# Fitting a minibinder to a phage tail assembly chaperone

Let's begin with the surface our binder covers: an N-terminal loop, the helix that follows it, and a short stretch of loop from much later in the chain. They belong to a phage tail assembly chaperone from Enterobacteriaceae.

Here is the target: MIKINAEKLNEIRAEEVRQRRDMLLAASDWVVLRAQETGEPVDKEWAEYRQNLRDISEQAGYPFKIHWPGQPSS

And here is our starting minibinder, 90 residues long: SEELAELFEAMMILIRRKAPDMSDDEFDQMADITDEFINTHMDKEVSTKRELRRAASKVIPDIVDDEDLAEKHLDLFVDVMVELADIPPD

This is the structural model for those sequences.
Amino acid sequence: MIKINAEKLNEIRAEEVRQRRDMLLAASDWVVLRAQETGEPVDKEWAEYRQNLRDISEQAGYPFKIHWPGQPSS
Amino acid sequence: SEELAELFEAMMILIRRKAPDMSDDEFDQMADITDEFINTHMDKEVSTKRELRRAASKVIPDIVDDEDLAEKHLDLFVDVMVELADIPPD
Repeated sequence: MIKINAEKLNEIRAEEVRQRRDMLLAASDWVVLRAQETGEPVDKEWAEYRQNLRDISEQAGYPFKIHWPGQPSS
Repeated sequence: SEELAELFEAMMILIRRKAPDMSDDEFDQMADITDEFINTHMDKEVSTKRELRRAASKVIPDIVDDEDLAEKHLDLFVDVMVELADIPPD
């Protein structure tokens, strides 16, 4: 019977989750730049979205069962 | 099982990372190879990389007709599987 290295599976999946998180944060960086340019605070929905991304590893299902936050519509 | 589904996902992640320019059709072939191997060969007595390669070589001809492509897929599958299973490298 072929034995699976569960620690390695976890590492591979966790790295994939972090890469997607980093991509989604980068794709939403414009919100922060707009707030800096206008002198207004970041919209609450966008701030919550980005915080949920930063906290992605705190989900109970991490790293295999991830609930990705939905991008705000505004 | 849940562990086998996790293995499949990790296999596909590593395959894409090692061959980022692979076509979608070739990637689908790698998915078919991986799925078939997991369903038919995980209960086999495989303890060396050579034995892994031999077992995988039985799966690939049903999925890939081109001999050069089949060898390329076999090399990649074995390299990735060795990373995720307790099989010593050569």

The binder's first helix lies against target I4, L9, I12, E16 and F64, while binder M42, K44, L84 and D86 form backbone hydrogen bonds along the target's N-terminal loop.

Each round makes a swap or two in the parent, our best design so far. Every structure and outcome you'll meet comes from computation, with nothing measured at the bench.

## Round 1: E9Q/M42A

As a variant of the parent, E9Q/M42A is predicted to be a weaker binder, so we leave it behind. In helix 1, Q9 gains a hydrogen bond to target R13. But loop residue M42 packs against target I2 and I4 and shares a backbone hydrogen bond with I2, whereas alanine only grazes M1 and I2. Binder K44 picks up a backbone bond to I2, so lost packing is a plausible cause, though we can't separate the swaps.

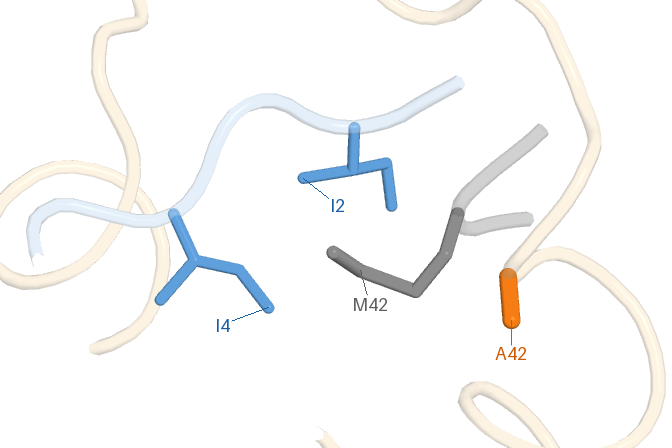
M42A beside target I2 and I4, with the old side chain gray, the new one orange and target residues blue. These views use one predicted model apiece and draw its polar contacts as dashes; only those that persist from model to model count as bonds in the text.

## Round 2: E6R

For E6R, the model expects binding to rise, and we have a new parent. In helix 1, both side chains rest against target F64, so the contacts don't explain the gain. Perhaps the aromatic ring prefers a positive neighbor.

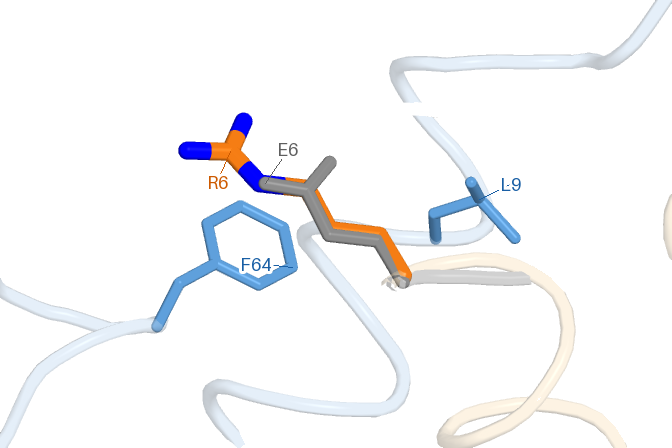
E6R with target L9 and F64.

## Round 3: A70K

With A70K, the modelled interaction is essentially undisturbed, and the parent stays. Neither residue at this helix 4 position makes lasting contact with the target.

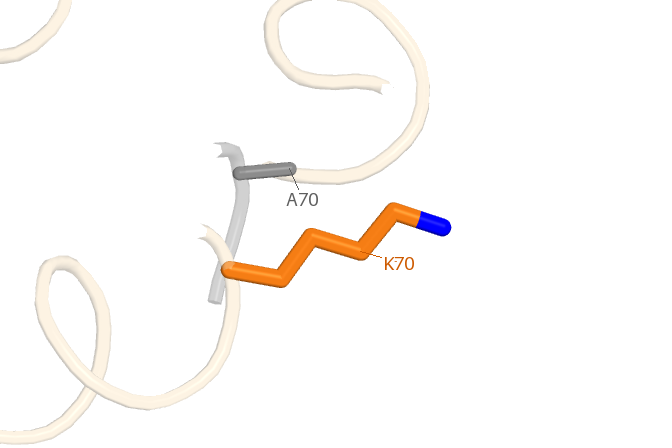
A70K, with no target residue near enough to draw.

## Round 4: R17W

Introducing R17W raises the binder's predicted affinity, and we carry it forward. Arginine, in helix 1, forms a salt bridge with target E16. Tryptophan gives that up and lies across target I12, E15, E16 and Q19. Even polar side chains have carbon stems, and covering them with a broad ring seems worth more than the charge pair.

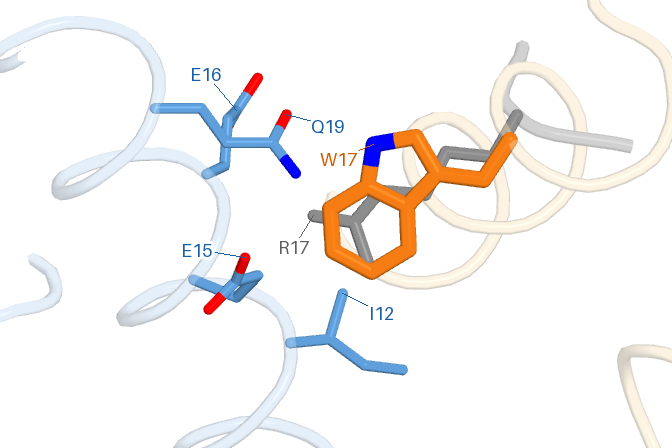
R17W among target I12, E15, E16 and Q19.

## Round 5: E45D

E45D leaves predicted binding about unchanged, so we keep the parent. This loop residue only brushes target M1, and the shorter acid does the same.

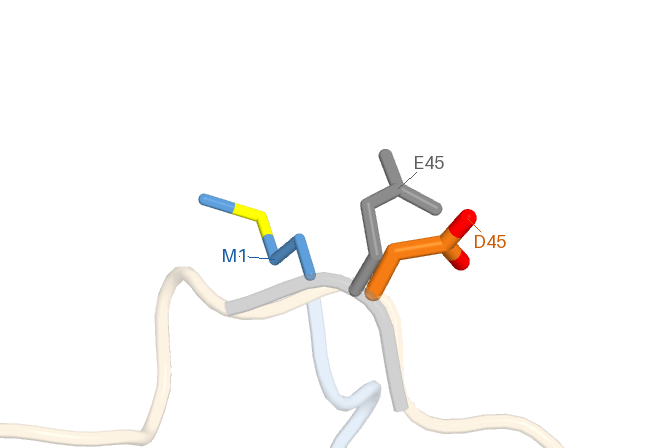
E45D next to target M1.

## Round 6: A85G

Against the parent, A85G is computed to be weaker, and we drop it. The loop alanine lightly touches target I2, K3, I4 and N5; glycine reaches only K3 and N5. Glycine may also loosen the backbone between binder L84 and D86, both hydrogen-bonded to the target.

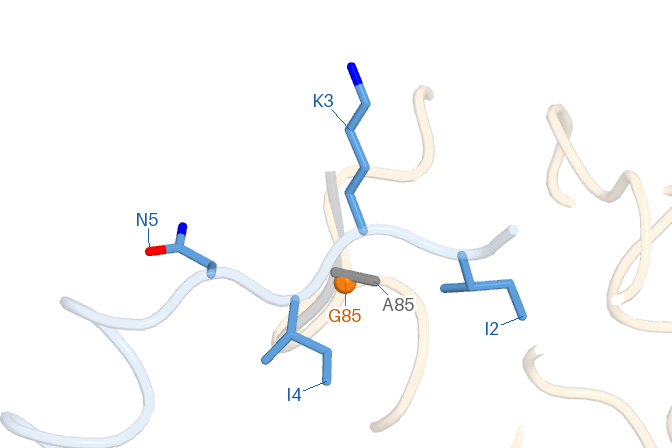
A85G alongside target I2, K3, I4 and N5.

## Round 7: L84Q

The L84Q variant is a weaker binder in the prediction, so leucine stays in helix 4. Glutamine keeps the backbone bond to target N5 and the packing with L9, but loses K8. Elsewhere, binder E9 loses its salt bridge to target R13. A polar amide probably suits this patch less well than leucine's hydrocarbon.

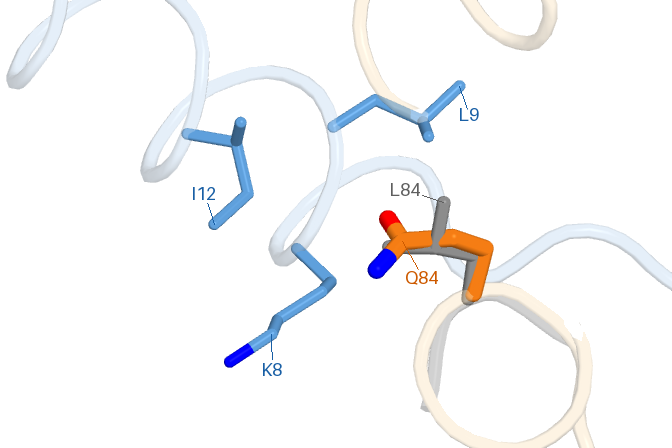
L84Q with target K8, L9 and I12.

## Round 8: A10V/P88E

For A10V/P88E, binding is expected to rise, and both swaps join the parent. In helix 1, valine keeps alanine's contacts with target L9 and I12 and also reaches F64. Loop position 88 has no stable contact before or after. Better hydrophobic filling is the likely reason, although valine isn't tested alone.

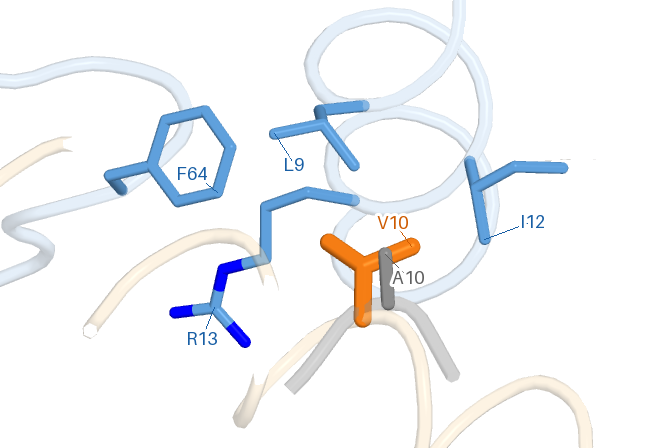
A10V amid target L9, I12, R13 and F64.

## Round 9: R6F/V10F

Due to R6F/V10F, the predicted interaction is severely undermined, and the parent stands. Binder R6 and V10 both lean on target F64, so two new rings might crowd that spot. But the model can't place this variant reliably, which leaves us no new contacts to interpret.

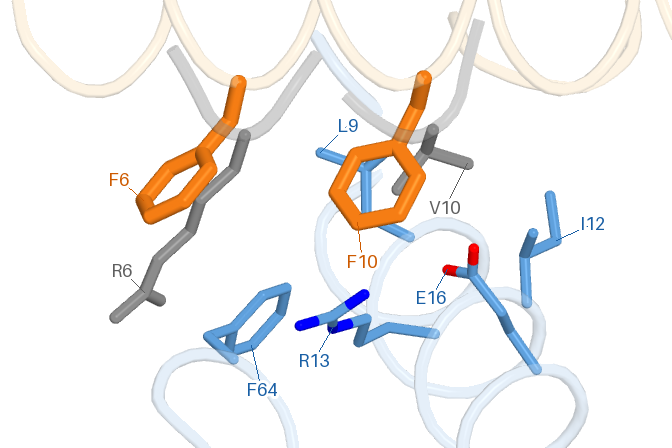
R6F/V10F with target L9, I12, R13, E16 and F64.

## Round 10: I13P

Introducing I13P sharply lowers computed affinity, so we keep isoleucine. It spans target I12, R13 and E16, while proline retains only E16. Binder V10 also loses target F64, and W17 loses I12. Proline lacks the backbone hydrogen a helix relies on, so it may distort helix 1 as well.

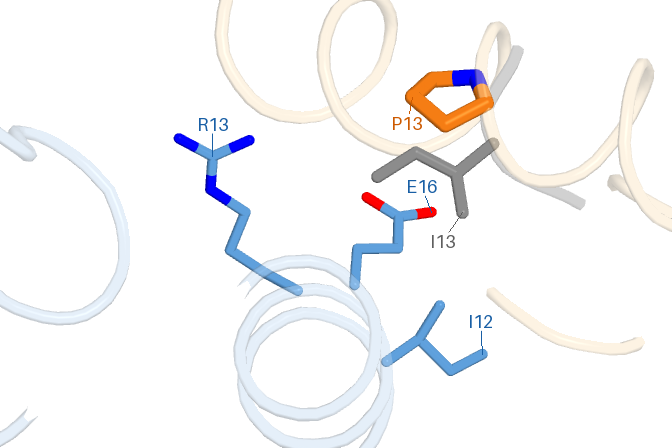
I13P facing target I12, R13 and E16.

## Round 11: V10F/A85T

V10F/A85T greatly weakens predicted binding, and we discard it. Phenylalanine adds target R13 to valine's contacts, and threonine settles against target I2. Notice, though, that binder I13 loses target I12 and R13. The ring may be displacing its neighbor, which would fit round 9, but both rounds include a second swap.

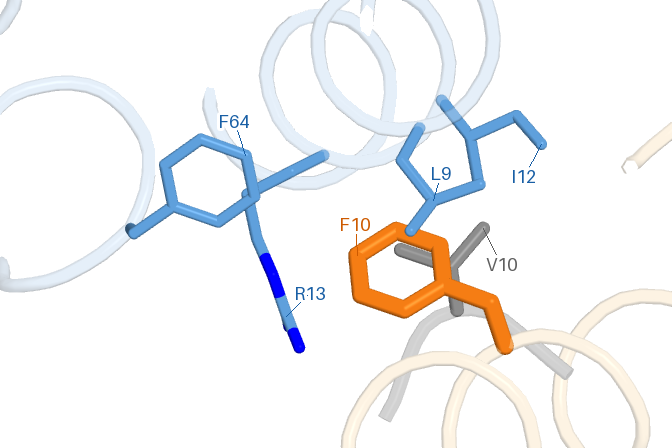
V10F with target L9, I12, R13 and F64.

## Round 12: A85V

A85V and the parent are computed to be roughly equivalent, so alanine stays. Valine trades several light touches for firmer packing on target I2. A branched side chain evidently fits, which turns our suspicion in round 11 further toward phenylalanine.

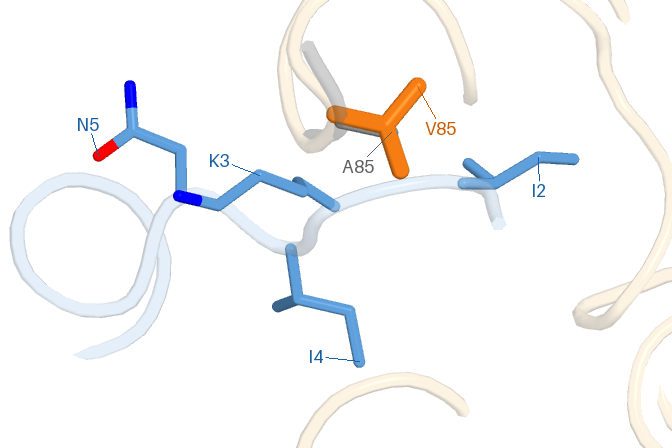
A85V beside target I2, K3, I4 and N5.

## Round 13: E45D

As a variant of the current parent, E45D is again predicted to bind about equally well, and we pass it over. This time glutamate has a hydrogen bond to the backbone of target M1. Aspartate merely skims M1, suggesting that bond is worth little.

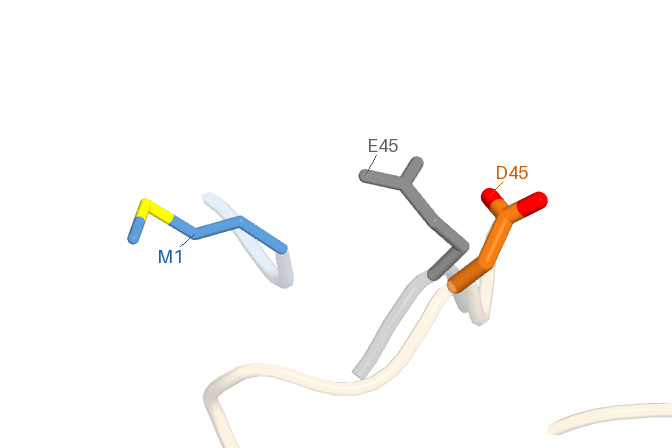
E45D near target M1.

## Round 14: E45N

For E45N, the model expects binding to hold, and the parent remains. Asparagine preserves the bond to target M1's backbone, so the negative charge looks dispensable too.

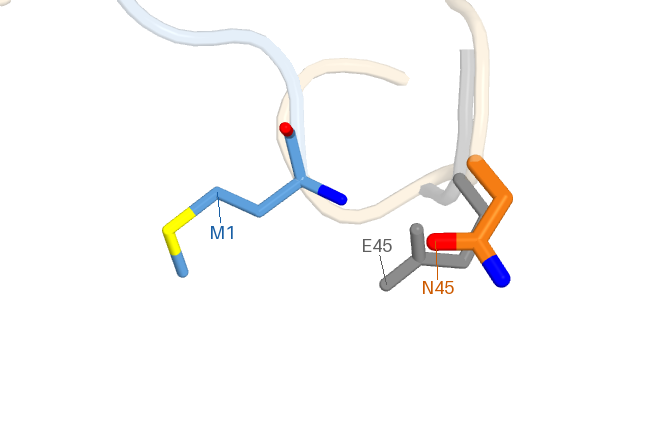
E45N near target M1.

## Round 15: L7Y/E83V

With L7Y/E83V, the modelled interaction is undermined, and neither swap stays. In helix 1, tyrosine keeps target I4 and adds L9. In helix 4, valine grazes target I12 as well as K8, and binder E2 gains a salt bridge to target K65. These added contacts don't explain the decline, and either swap could be responsible.

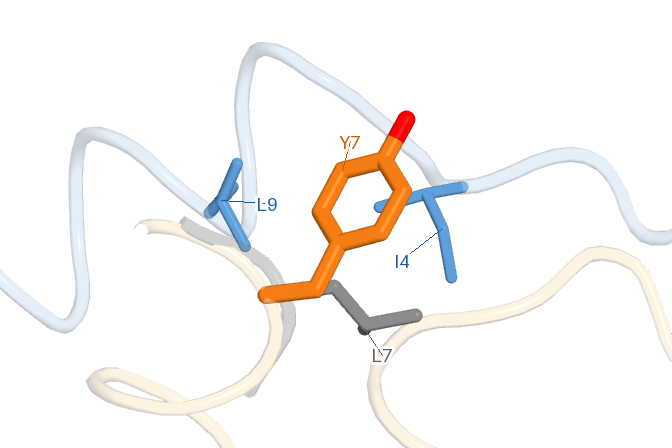
L7Y with target I4 and L9.

## Round 16: L7A/E9M

Introducing L7A/E9M keeps predicted affinity about level, so the parent continues. Alanine still meets target I4. Methionine packs against target R13, giving up the salt bridge but also removing a like charge near target E16. Those effects may cancel, and a few contacts lost elsewhere, including binder V10's with target F64, bring no clear net cost.

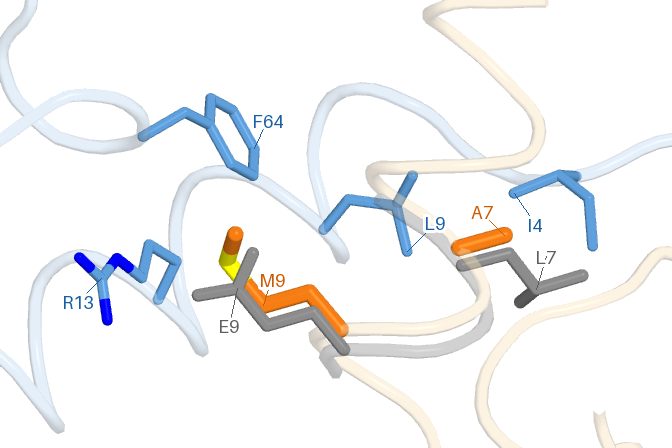
L7A/E9M with target I4, L9, R13 and F64.

## Round 17: I13M/E83H

I13M/E83H weakens computed binding dramatically, and we set it aside. Position 83 hardly reaches target K8 either way. Methionine, however, loses target I12 and R13, while binder W17 loses target E15, E16 and Q19. Since methionine suits helices, this hints that isoleucine's branched shape matters, though the swap isn't isolated.

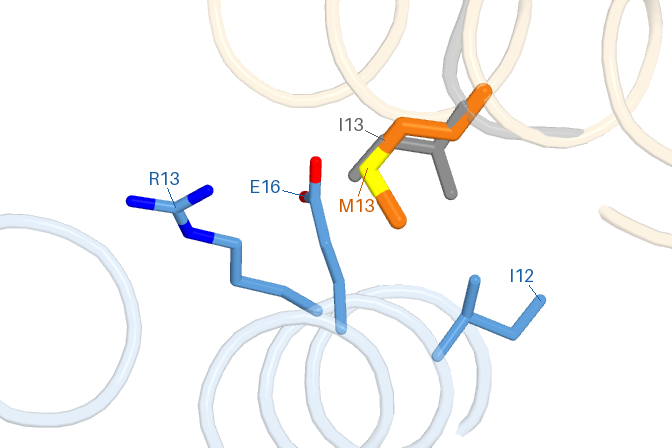
I13M facing target I12, R13 and E16.

## Round 18: R6Q

Compared with the parent, R6Q is about equivalent in the prediction, and arginine stays. Glutamine still rests on target F64, though binder W17 loses target Q19. So let's revisit round 2: that gain may owe more to removing a negative charge than to adding a positive one.

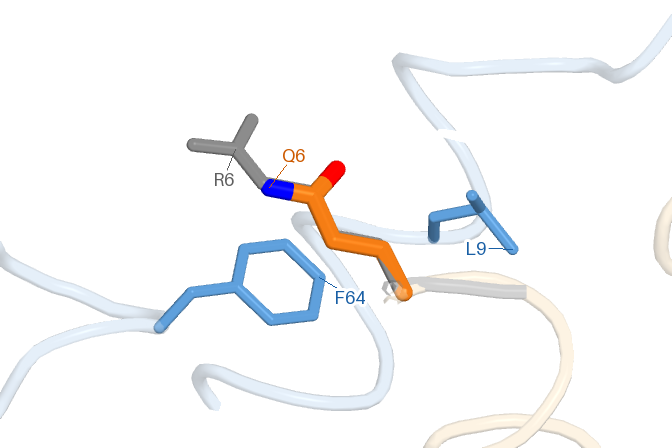
R6Q with target L9 and F64.

## Round 19: L14K

The L14K variant is predicted to be a similarly effective binder, and we don't adopt it. In helix 1, lysine packs against target I12 as leucine does, presumably through its carbon stem. Binder W17 again loses target Q19 at little apparent cost.

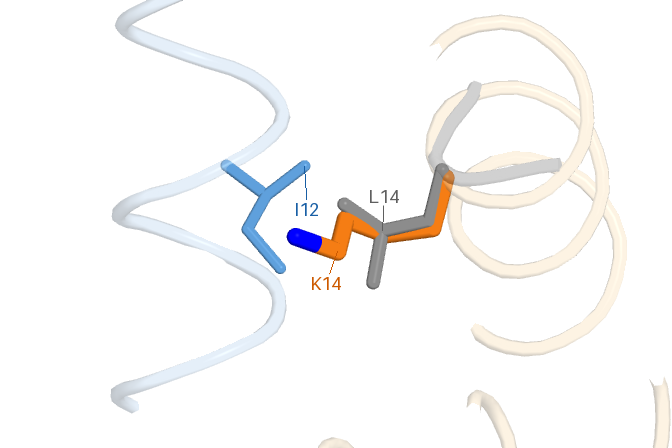
L14K against target I12.

## What this target wants

Our best design comes from round 8. It carries E6R/A10V/R17W/P88E, has a confidently modelled interface, and is predicted to bind far better than the start.

Here is its sequence: SEELARLFEVMMILIRWKAPDMSDDEFDQMADITDEFINTHMDKEVSTKRELRRAASKVIPDIVDDEDLAEKHLDLFVDVMVELADIEPD

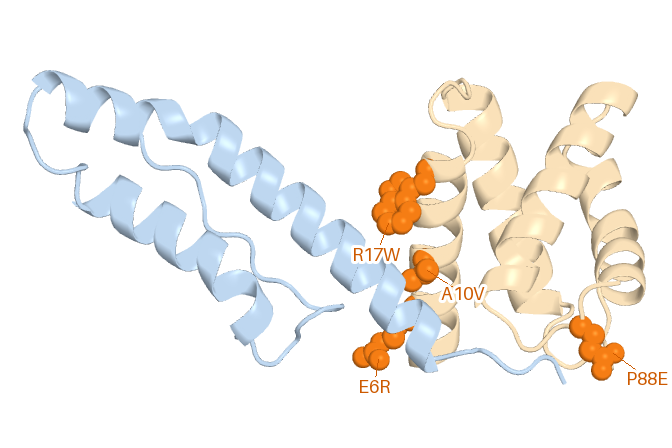
The whole final complex, with the target pale blue, the binder pale orange and side chains that differ from the start as orange spheres.

Along the target's helix, the predictions favor a fitted hydrophobic ridge on the binder: a modest valine at 10 for target L9, I12 and F64, isoleucine at 13 for I12, R13 and E16, and tryptophan at 17 reaching from I12 toward Q19. Beside target F64, they prefer arginine or glutamine to glutamate at binder position 6.

Along the target's N-terminal loop, they favor keeping the backbone hydrogen bonds, supported by binder L84, probably M42, and alanine or valine at 85. Binder positions 14, 45 and 70 tolerate the swaps tried.

They argue against proline at 13, glutamine at 84 and glycine at 85 and, on the evidence of paired swaps, against phenylalanine at 10 and methionine at 13. When you add bulk here, check that its neighbors keep their own contacts.